# Designing a minibinder against a Bifidobacterium exonuclease domain-containing protein

Our target is an exonuclease domain-containing protein from Bifidobacterium.

Target sequence: MDTLLWIDVETTGLDPDSDALLEIGMLYTDGGLHPIDAPLDLVLRWDGTPDDFIKGMHGPNGLLDACRHGLEPKEAYRLAGEYAHRREALVAGSTVRFDRGMLDAHDPRILAGLGHRSLDVSALDEAARLWNPACRNARPERTTDHRCLHCLDDSIRLARHYRTLMEDACTASRND

Starting binder: MREYVYVVLYKNGGIHNGAADLPDLDDPEDVKEAVREHVERILKGYEVADVRAFPADEDSRDAAYEAVRDFLEATR

Here is the predicted structure of the unmutated complex.
Amino acid sequence: MDTLLWIDVETTGLDPDSDALLEIGMLYTDGGLHPIDAPLDLVLRWDGTPDDFIKGMHGPNGLLDACRHGLEPKEAYRLAGEYAHRREALVAGSTVRFDRGMLDAHDPRILAGLGHRSLDVSALDEAARLWNPACRNARPERTTDHRCLHCLDDSIRLARHYRTLMEDACTASRND
Amino acid sequence: MREYVYVVLYKNGGIHNGAADLPDLDDPEDVKEAVREHVERILKGYEVADVRAFPADEDSRDAAYEAVRDFLEATR
Repeated sequence: MDTLLWIDVETTGLDPDSDALLEIGMLYTDGGLHPIDAPLDLVLRWDGTPDDFIKGMHGPNGLLDACRHGLEPKEAYRLAGEYAHRREALVAGSTVRFDRGMLDAHDPRILAGLGHRSLDVSALDEAARLWNPACRNARPERTTDHRCLHCLDDSIRLARHYRTLMEDACTASRND
Repeated sequence: MREYVYVVLYKNGGIHNGAADLPDLDDPEDVKEAVREHVERILKGYEVADVRAFPADEDSRDAAYEAVRDFLEATR
């Protein structure tokens, strides 16, 4: 399977049972990490009262203001599920178990039938921290504004960084 | 200032829905420009190709949903 479905969510917190989805981002790439479909970025309705953590994270990036008029969650789940089933794909992202867990808790149909495995760039990050800190320290700049399209771009850029290292290592080993 | 609900299509085909308080403008093209400026400030690196904007009211959420569906079909 050469196609990747990159996912990212923004939320009110980390608990799939009690926290809400605020934004869902999805993007397809091929195995070479080139985009192959238009990305999708959905802001969901949220009527809750933000605490200081939520205000700090989603106030400056405009997401809280947008959520007052976001799509009805069930409609957004339907759109996300339709997008996620356009192609057979391996799920990808950063700490992507979290994103899968949040989506599954809110509507298991969104990712239904997609395989249980994922390409998680955070695993590559942790491996680099342990085994090649210089490569980890050379990571590309990140936007870090907690908006899905920027987070997806950051994840793909990080994947490209570590792919280049893997390619180089195999070439060097062959020449030994 | 007036609250608007919007859906944008980016030049790369990406689709994004949102809302913001924007200047209360009479010309629909001026409203679309205000949305473009707002979105490009918040989501840097994404250039807007098209905008649908709706004054916030009881129908605007459904209108945004239909606009997202329209853009998804057009970029399939």

Every structure and binding outcome here is predicted from a modelled interface, not measured.

## Trial 1

The starting binder is our first reference. We change G to R at position 14, I to T at position 15 and A to R at position 56. G14 grazes target A38 and P39, I15 pairs its backbone with target P39 and D41, and A56 brushes target H69.

The variant comes out far behind in the prediction. It cannot be placed reliably, so contacts cannot tell us which mutation is responsible.

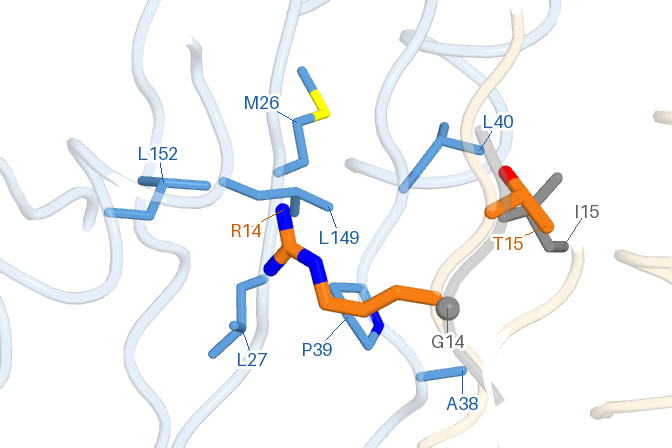
Binder I15 to T and G14 to R, overlaid on the reference pose near target A38, P39 and L40, with old side chains gray, new ones orange and target residues blue. These views use one predicted model apiece and draw its polar contacts as dashes; a bond that most other predictions lack is treated as absent in the text.

## Trial 2

We try A to M at position 19, R to M at position 61 and Y to N at position 65. A19, in strand 2, rests on target A66 and H69. In helix 2, R61 forms a salt bridge with target E72 and hydrogen bonds to the R68 and G70 backbone, while Y65 meets target E75, R78 and L79.

Together they are predicted to be severely damaging. The binder shifts: M19 meets target D65 and A66, M61 keeps only target R45, and N65 turns to target E72. Losing the helix's polar contacts may contribute.

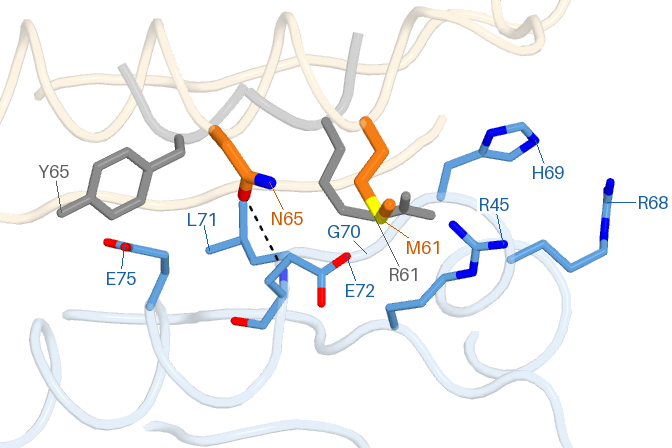
Binder R61 to M and Y65 to N, near target R45, E72 and E75.

## Trial 3

Now take Y to I at position 65 alone. The tyrosine lies against target E75 and L79 and hydrogen-bonds to R78.

This is expected to reduce affinity sharply. I65 reaches only target E75, and binder R61 loses its contacts with target L71 and E72, salt bridge included. A short side chain branching near the backbone may seat this helix poorly.

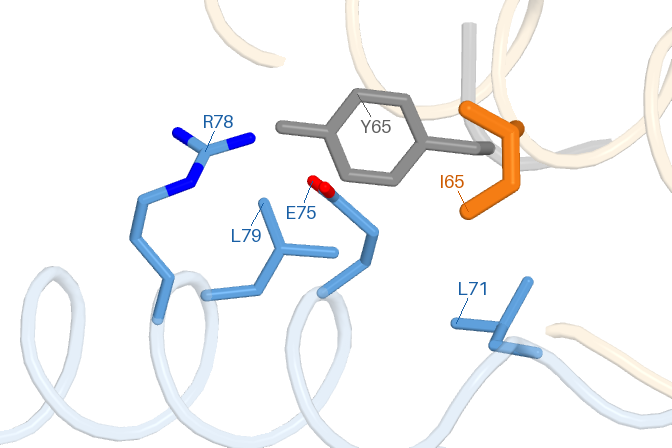
Binder Y65 to I, beside target E75, R78 and L79.

## Trial 4

Next door, we change A to M at position 64, where alanine just reaches target L71.

The variant falls behind in the prediction. Methionine presses against target G70 and L71, but binder R61 loses its hydrogen bond to the backbone of target R68. Perhaps the added bulk disturbs R61 without enough in return.

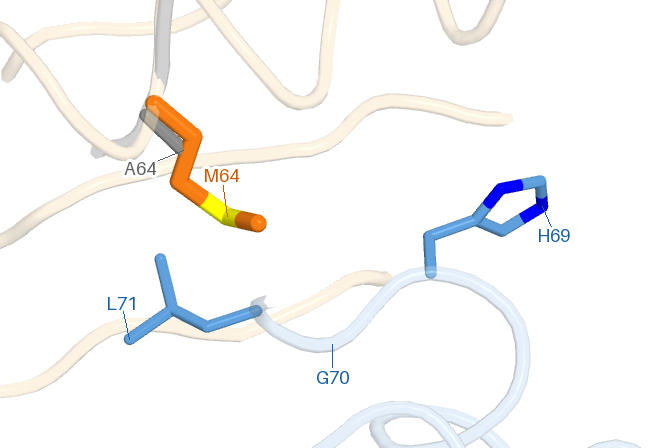
Binder A64 to M, beside target G70 and L71.

## Trial 5

Consider G to M at position 14, in strand 2, where glycine skims target A38 and P39.

The mutation is predicted to be highly damaging. M14 contacts target P39 and L149, while binder H16 no longer rests against target D41. A large side chain here may strain the neighbouring strand pairing.

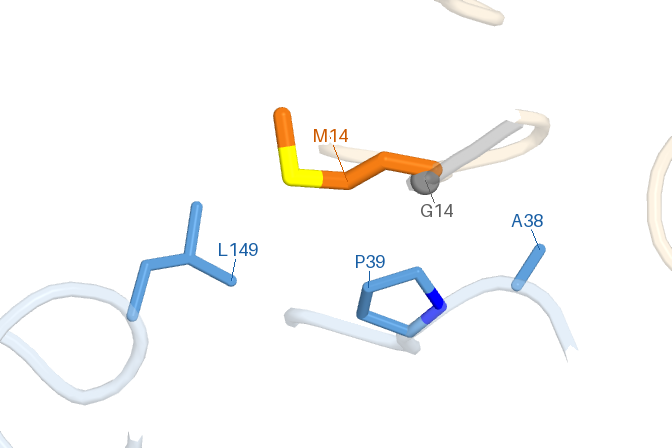
Binder G14 to M, near target A38, P39 and L149.

## Trial 6

What about D to E at position 62? This helix 2 aspartate has no lasting contact with the target.

The prediction is essentially unchanged. Glutamate finds no steady partner either, and it preserves the charge, which probably explains the result.

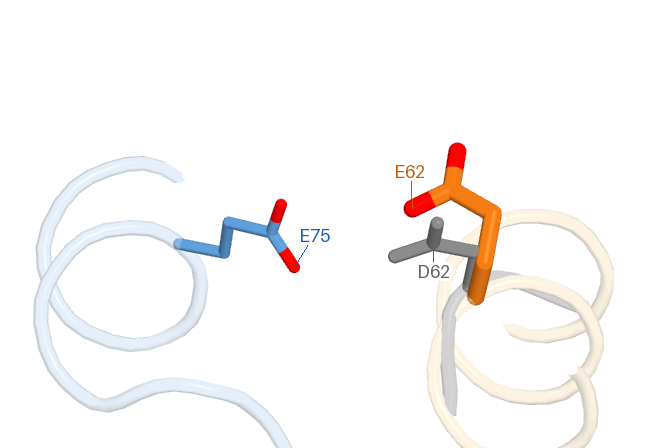
Binder D62 to E, with target E75.

## Trial 7

We return to the alanine grazing target L71, with A to L at position 64.

Leucine is predicted to be tolerated, and the reference stays. Like methionine, it meets target G70 and L71, and binder R61 now loses both hydrogen bonds to the target backbone. Gains elsewhere, including a salt bridge from binder D21 to target R68, may compensate.

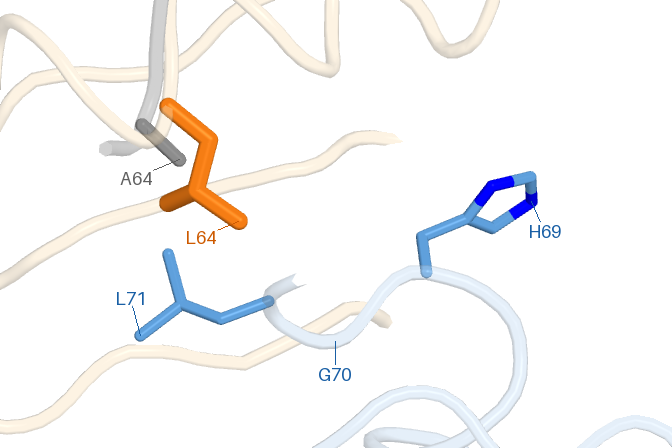
Binder A64 to L, beside target G70 and L71.

## Trial 8

In helix 1, we change H to Y at position 38. The histidine makes no consistent target contact.

This comes out ahead in the prediction, and Y38 joins the reference. The tyrosine only brushes target G62, too little to explain the gain clearly.

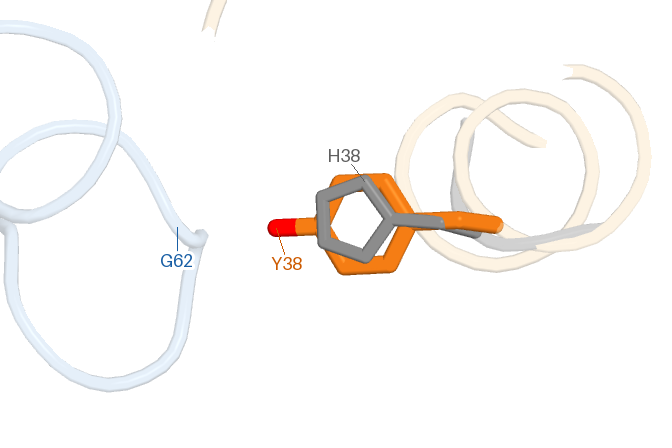
Binder H38 to Y, near target G62.

## Trial 9

We try Y to L at position 65. In the current reference, the tyrosine leans on target E75 and L79.

The two designs come out about level in the prediction, so we keep Y65. Leucine retains only target E75, but binder R69 gains a salt bridge to that glutamate. Leucine generally suits helices better than isoleucine, which may explain the contrast with trial 3, although the reference also differs.

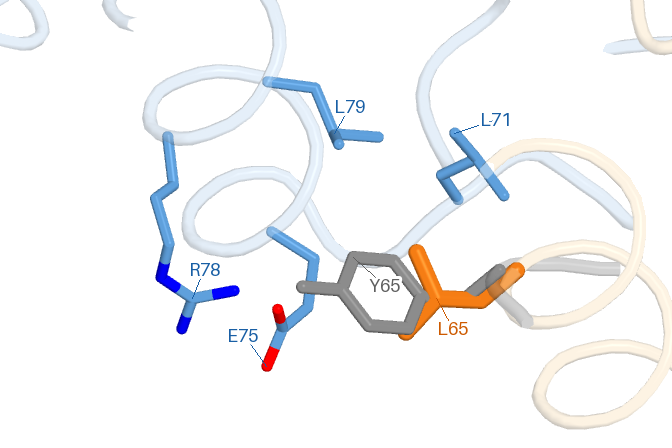
Binder Y65 to L, beside target E75, R78 and L79.

## Trial 10

Here we change D to Q at position 62. The aspartate now sits near the similarly charged target E75.

Predicted affinity hardly moves, and D62 stays. Glutamine lightly touches target E75 and removes the like-charge pairing, suggesting that any repulsion matters little.

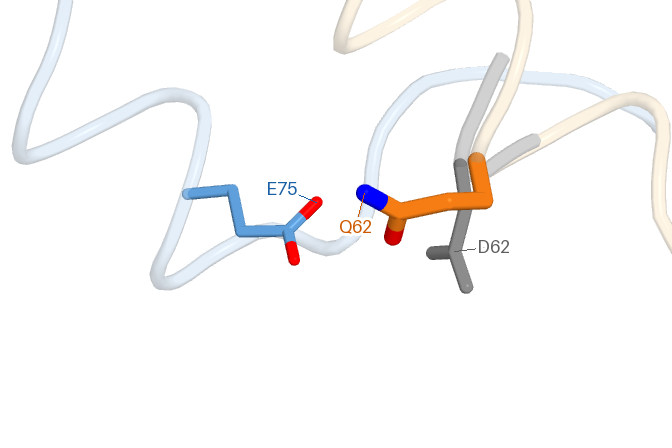
Binder D62 to Q, with target E75.

## Trial 11

In a binder loop, we change K to S at position 44. The lysine hydrogen-bonds through its backbone to target H150.

Serine is predicted to be advantageous, and we carry it forward. The backbone bond survives, while binder L43 loses contact with target H150. These contacts do not explain the gain, but they show that the bond does not need lysine.

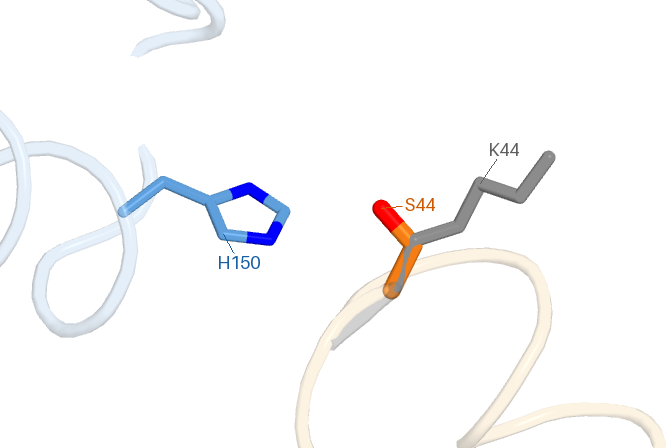
Binder K44 to S, beside target H150.

## Trial 12

We make three strand mutations: Y to F at position 10, D to E at position 21 and V to T at position 51. Y10 sits against target L149, D21 grazes target R68, and V51 has no steady target partner.

The combination is expected to enhance affinity and becomes the reference. F10 keeps target L149, a nonpolar contact that needs no hydroxyl, while E21 and T51 make no lasting contacts. Binder I15 gains target L40, although binder E3 loses polar bonds to target R68 and H69, and binder N12 leaves target P39. Better nonpolar packing may help, but we cannot credit any single mutation.

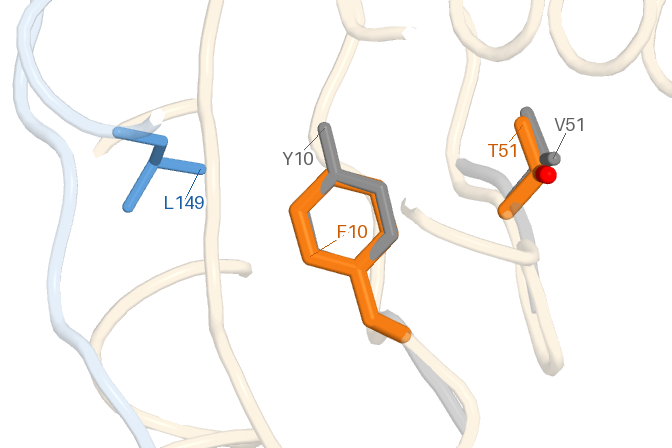
Binder Y10 to F and V51 to T, with target L149.

## Trial 13

Take A to N at position 56, a loop residue in faint contact with target H69.

The mutation is predicted to be neutral, so A56 remains. Asparagine does hydrogen-bond to that histidine, but the bond may merely replace similar ones with water.

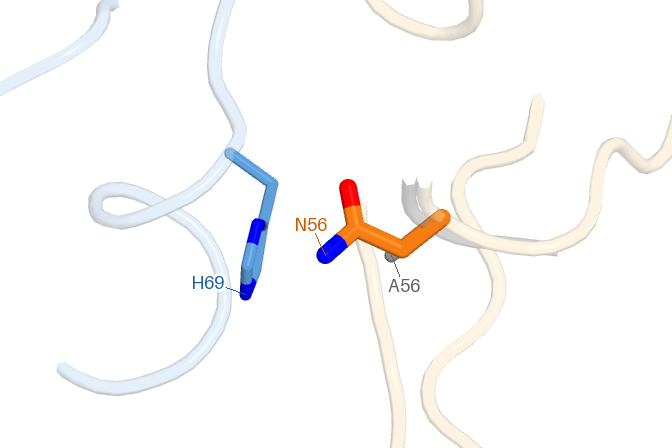
Binder A56 to N, beside target H69.

## Trial 14

We change L to F at position 43, where the loop leucine rests against target R147.

Phenylalanine is predicted to be tolerated, without displacing the reference. The ring keeps target R147 and adds L149, so extra nonpolar surface here seems to offer little.

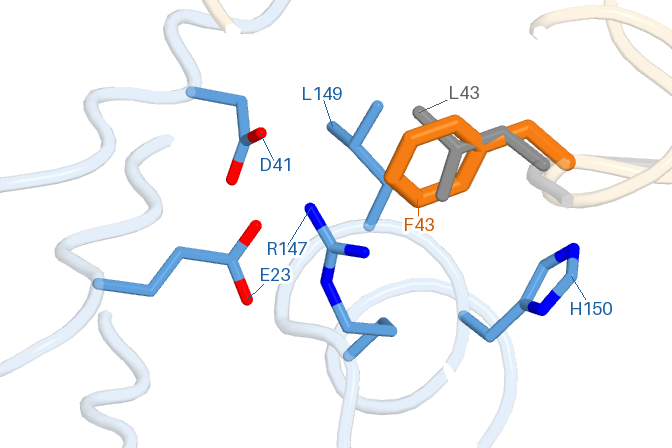
Binder L43 to F, near target R147, L149 and H150.

## Trial 15

We combine V to A at position 5, N to K at position 17 and A to S at position 56. V5 lies against target H69, which A56 grazes. N17 hydrogen-bonds to the target backbone at D41 and V43 and nestles among L42, V43 and L71.

In the prediction, this lands far behind. No reliable bound arrangement emerges. Putting a charged lysine among nonpolar residues is a plausible cause, though the trial does not isolate it.

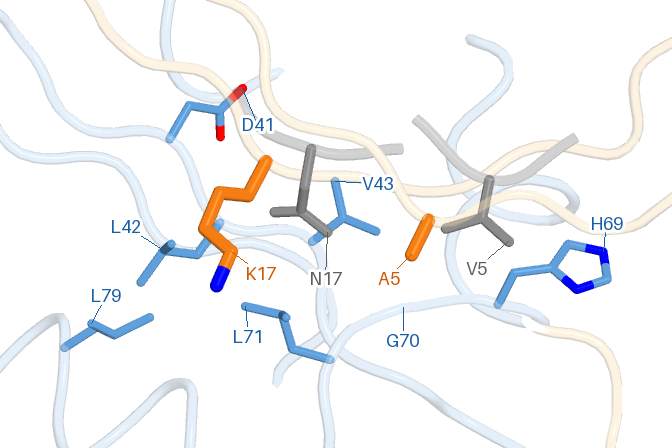
Binder N17 to K and V5 to A, near target D41, L42, V43, H69 and L71.

## Trial 16

We change E to N at position 3, Y to R at position 46 and R to I at position 61. E3 touches target H69, and Y46 contacts target L149 and hydrogen-bonds to D153. R61 bonds to target E72 and the backbone of R68 and G70.

The set is expected to reduce affinity, so the reference stands. N3 scarcely reaches target H69, R46 keeps target L149 and forms a salt bridge with D153, and I61 lies against target H69 and L71. Losing the polar bonds of R61 may outweigh the new bridge, but the effects cannot be separated.

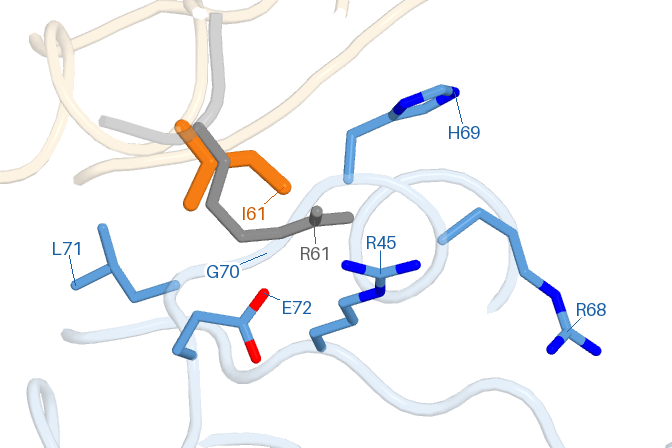
Binder R61 to I, near target R68, H69, G70, L71 and E72.

## The final design and what the target wants

Our best design comes from trial 12 and is far ahead of the start in the prediction. It carries F10, E21, Y38, S44 and T51.

Final binder: MREYVYVVLFKNGGIHNGAAELPDLDDPEDVKEAVREYVERILSGYEVADTRAFPADEDSRDAAYEAVRDFLEATR

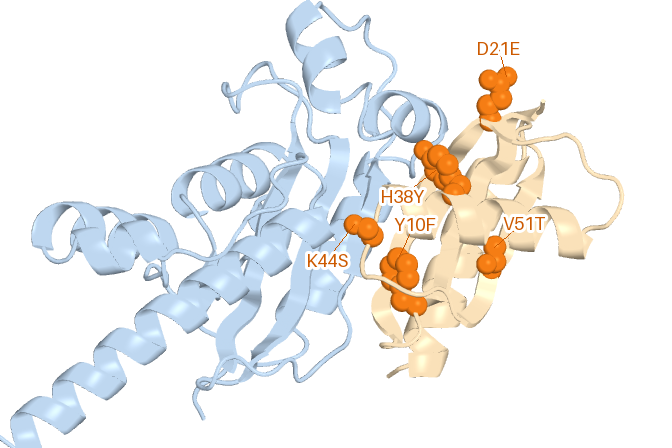
The final complex, with the target pale blue, the binder pale orange and side chains that differ from the start as orange spheres.

The predictions favor a binder strand that pairs with the target backbone through I15 and N17, with a small, neutral amide at 17 and glycine retained at 14. In helix 2, they favor keeping R61 for its reach to target E72 and the nearby backbone, and tyrosine or leucine at 65. Around target L149, H150 and D153, the favored design offers aromatic residues at 10 and 46 and serine at 44. Tyrosine at binder position 38 also helps, for unclear reasons.

The predictions argue against methionine at binder positions 14 or 64 and isoleucine at 65. Replacing N17 or R61 looks risky too, though we see those mutations only in combinations. Added contacts alone often bring no predicted gain, so check what each new side chain costs its neighbours.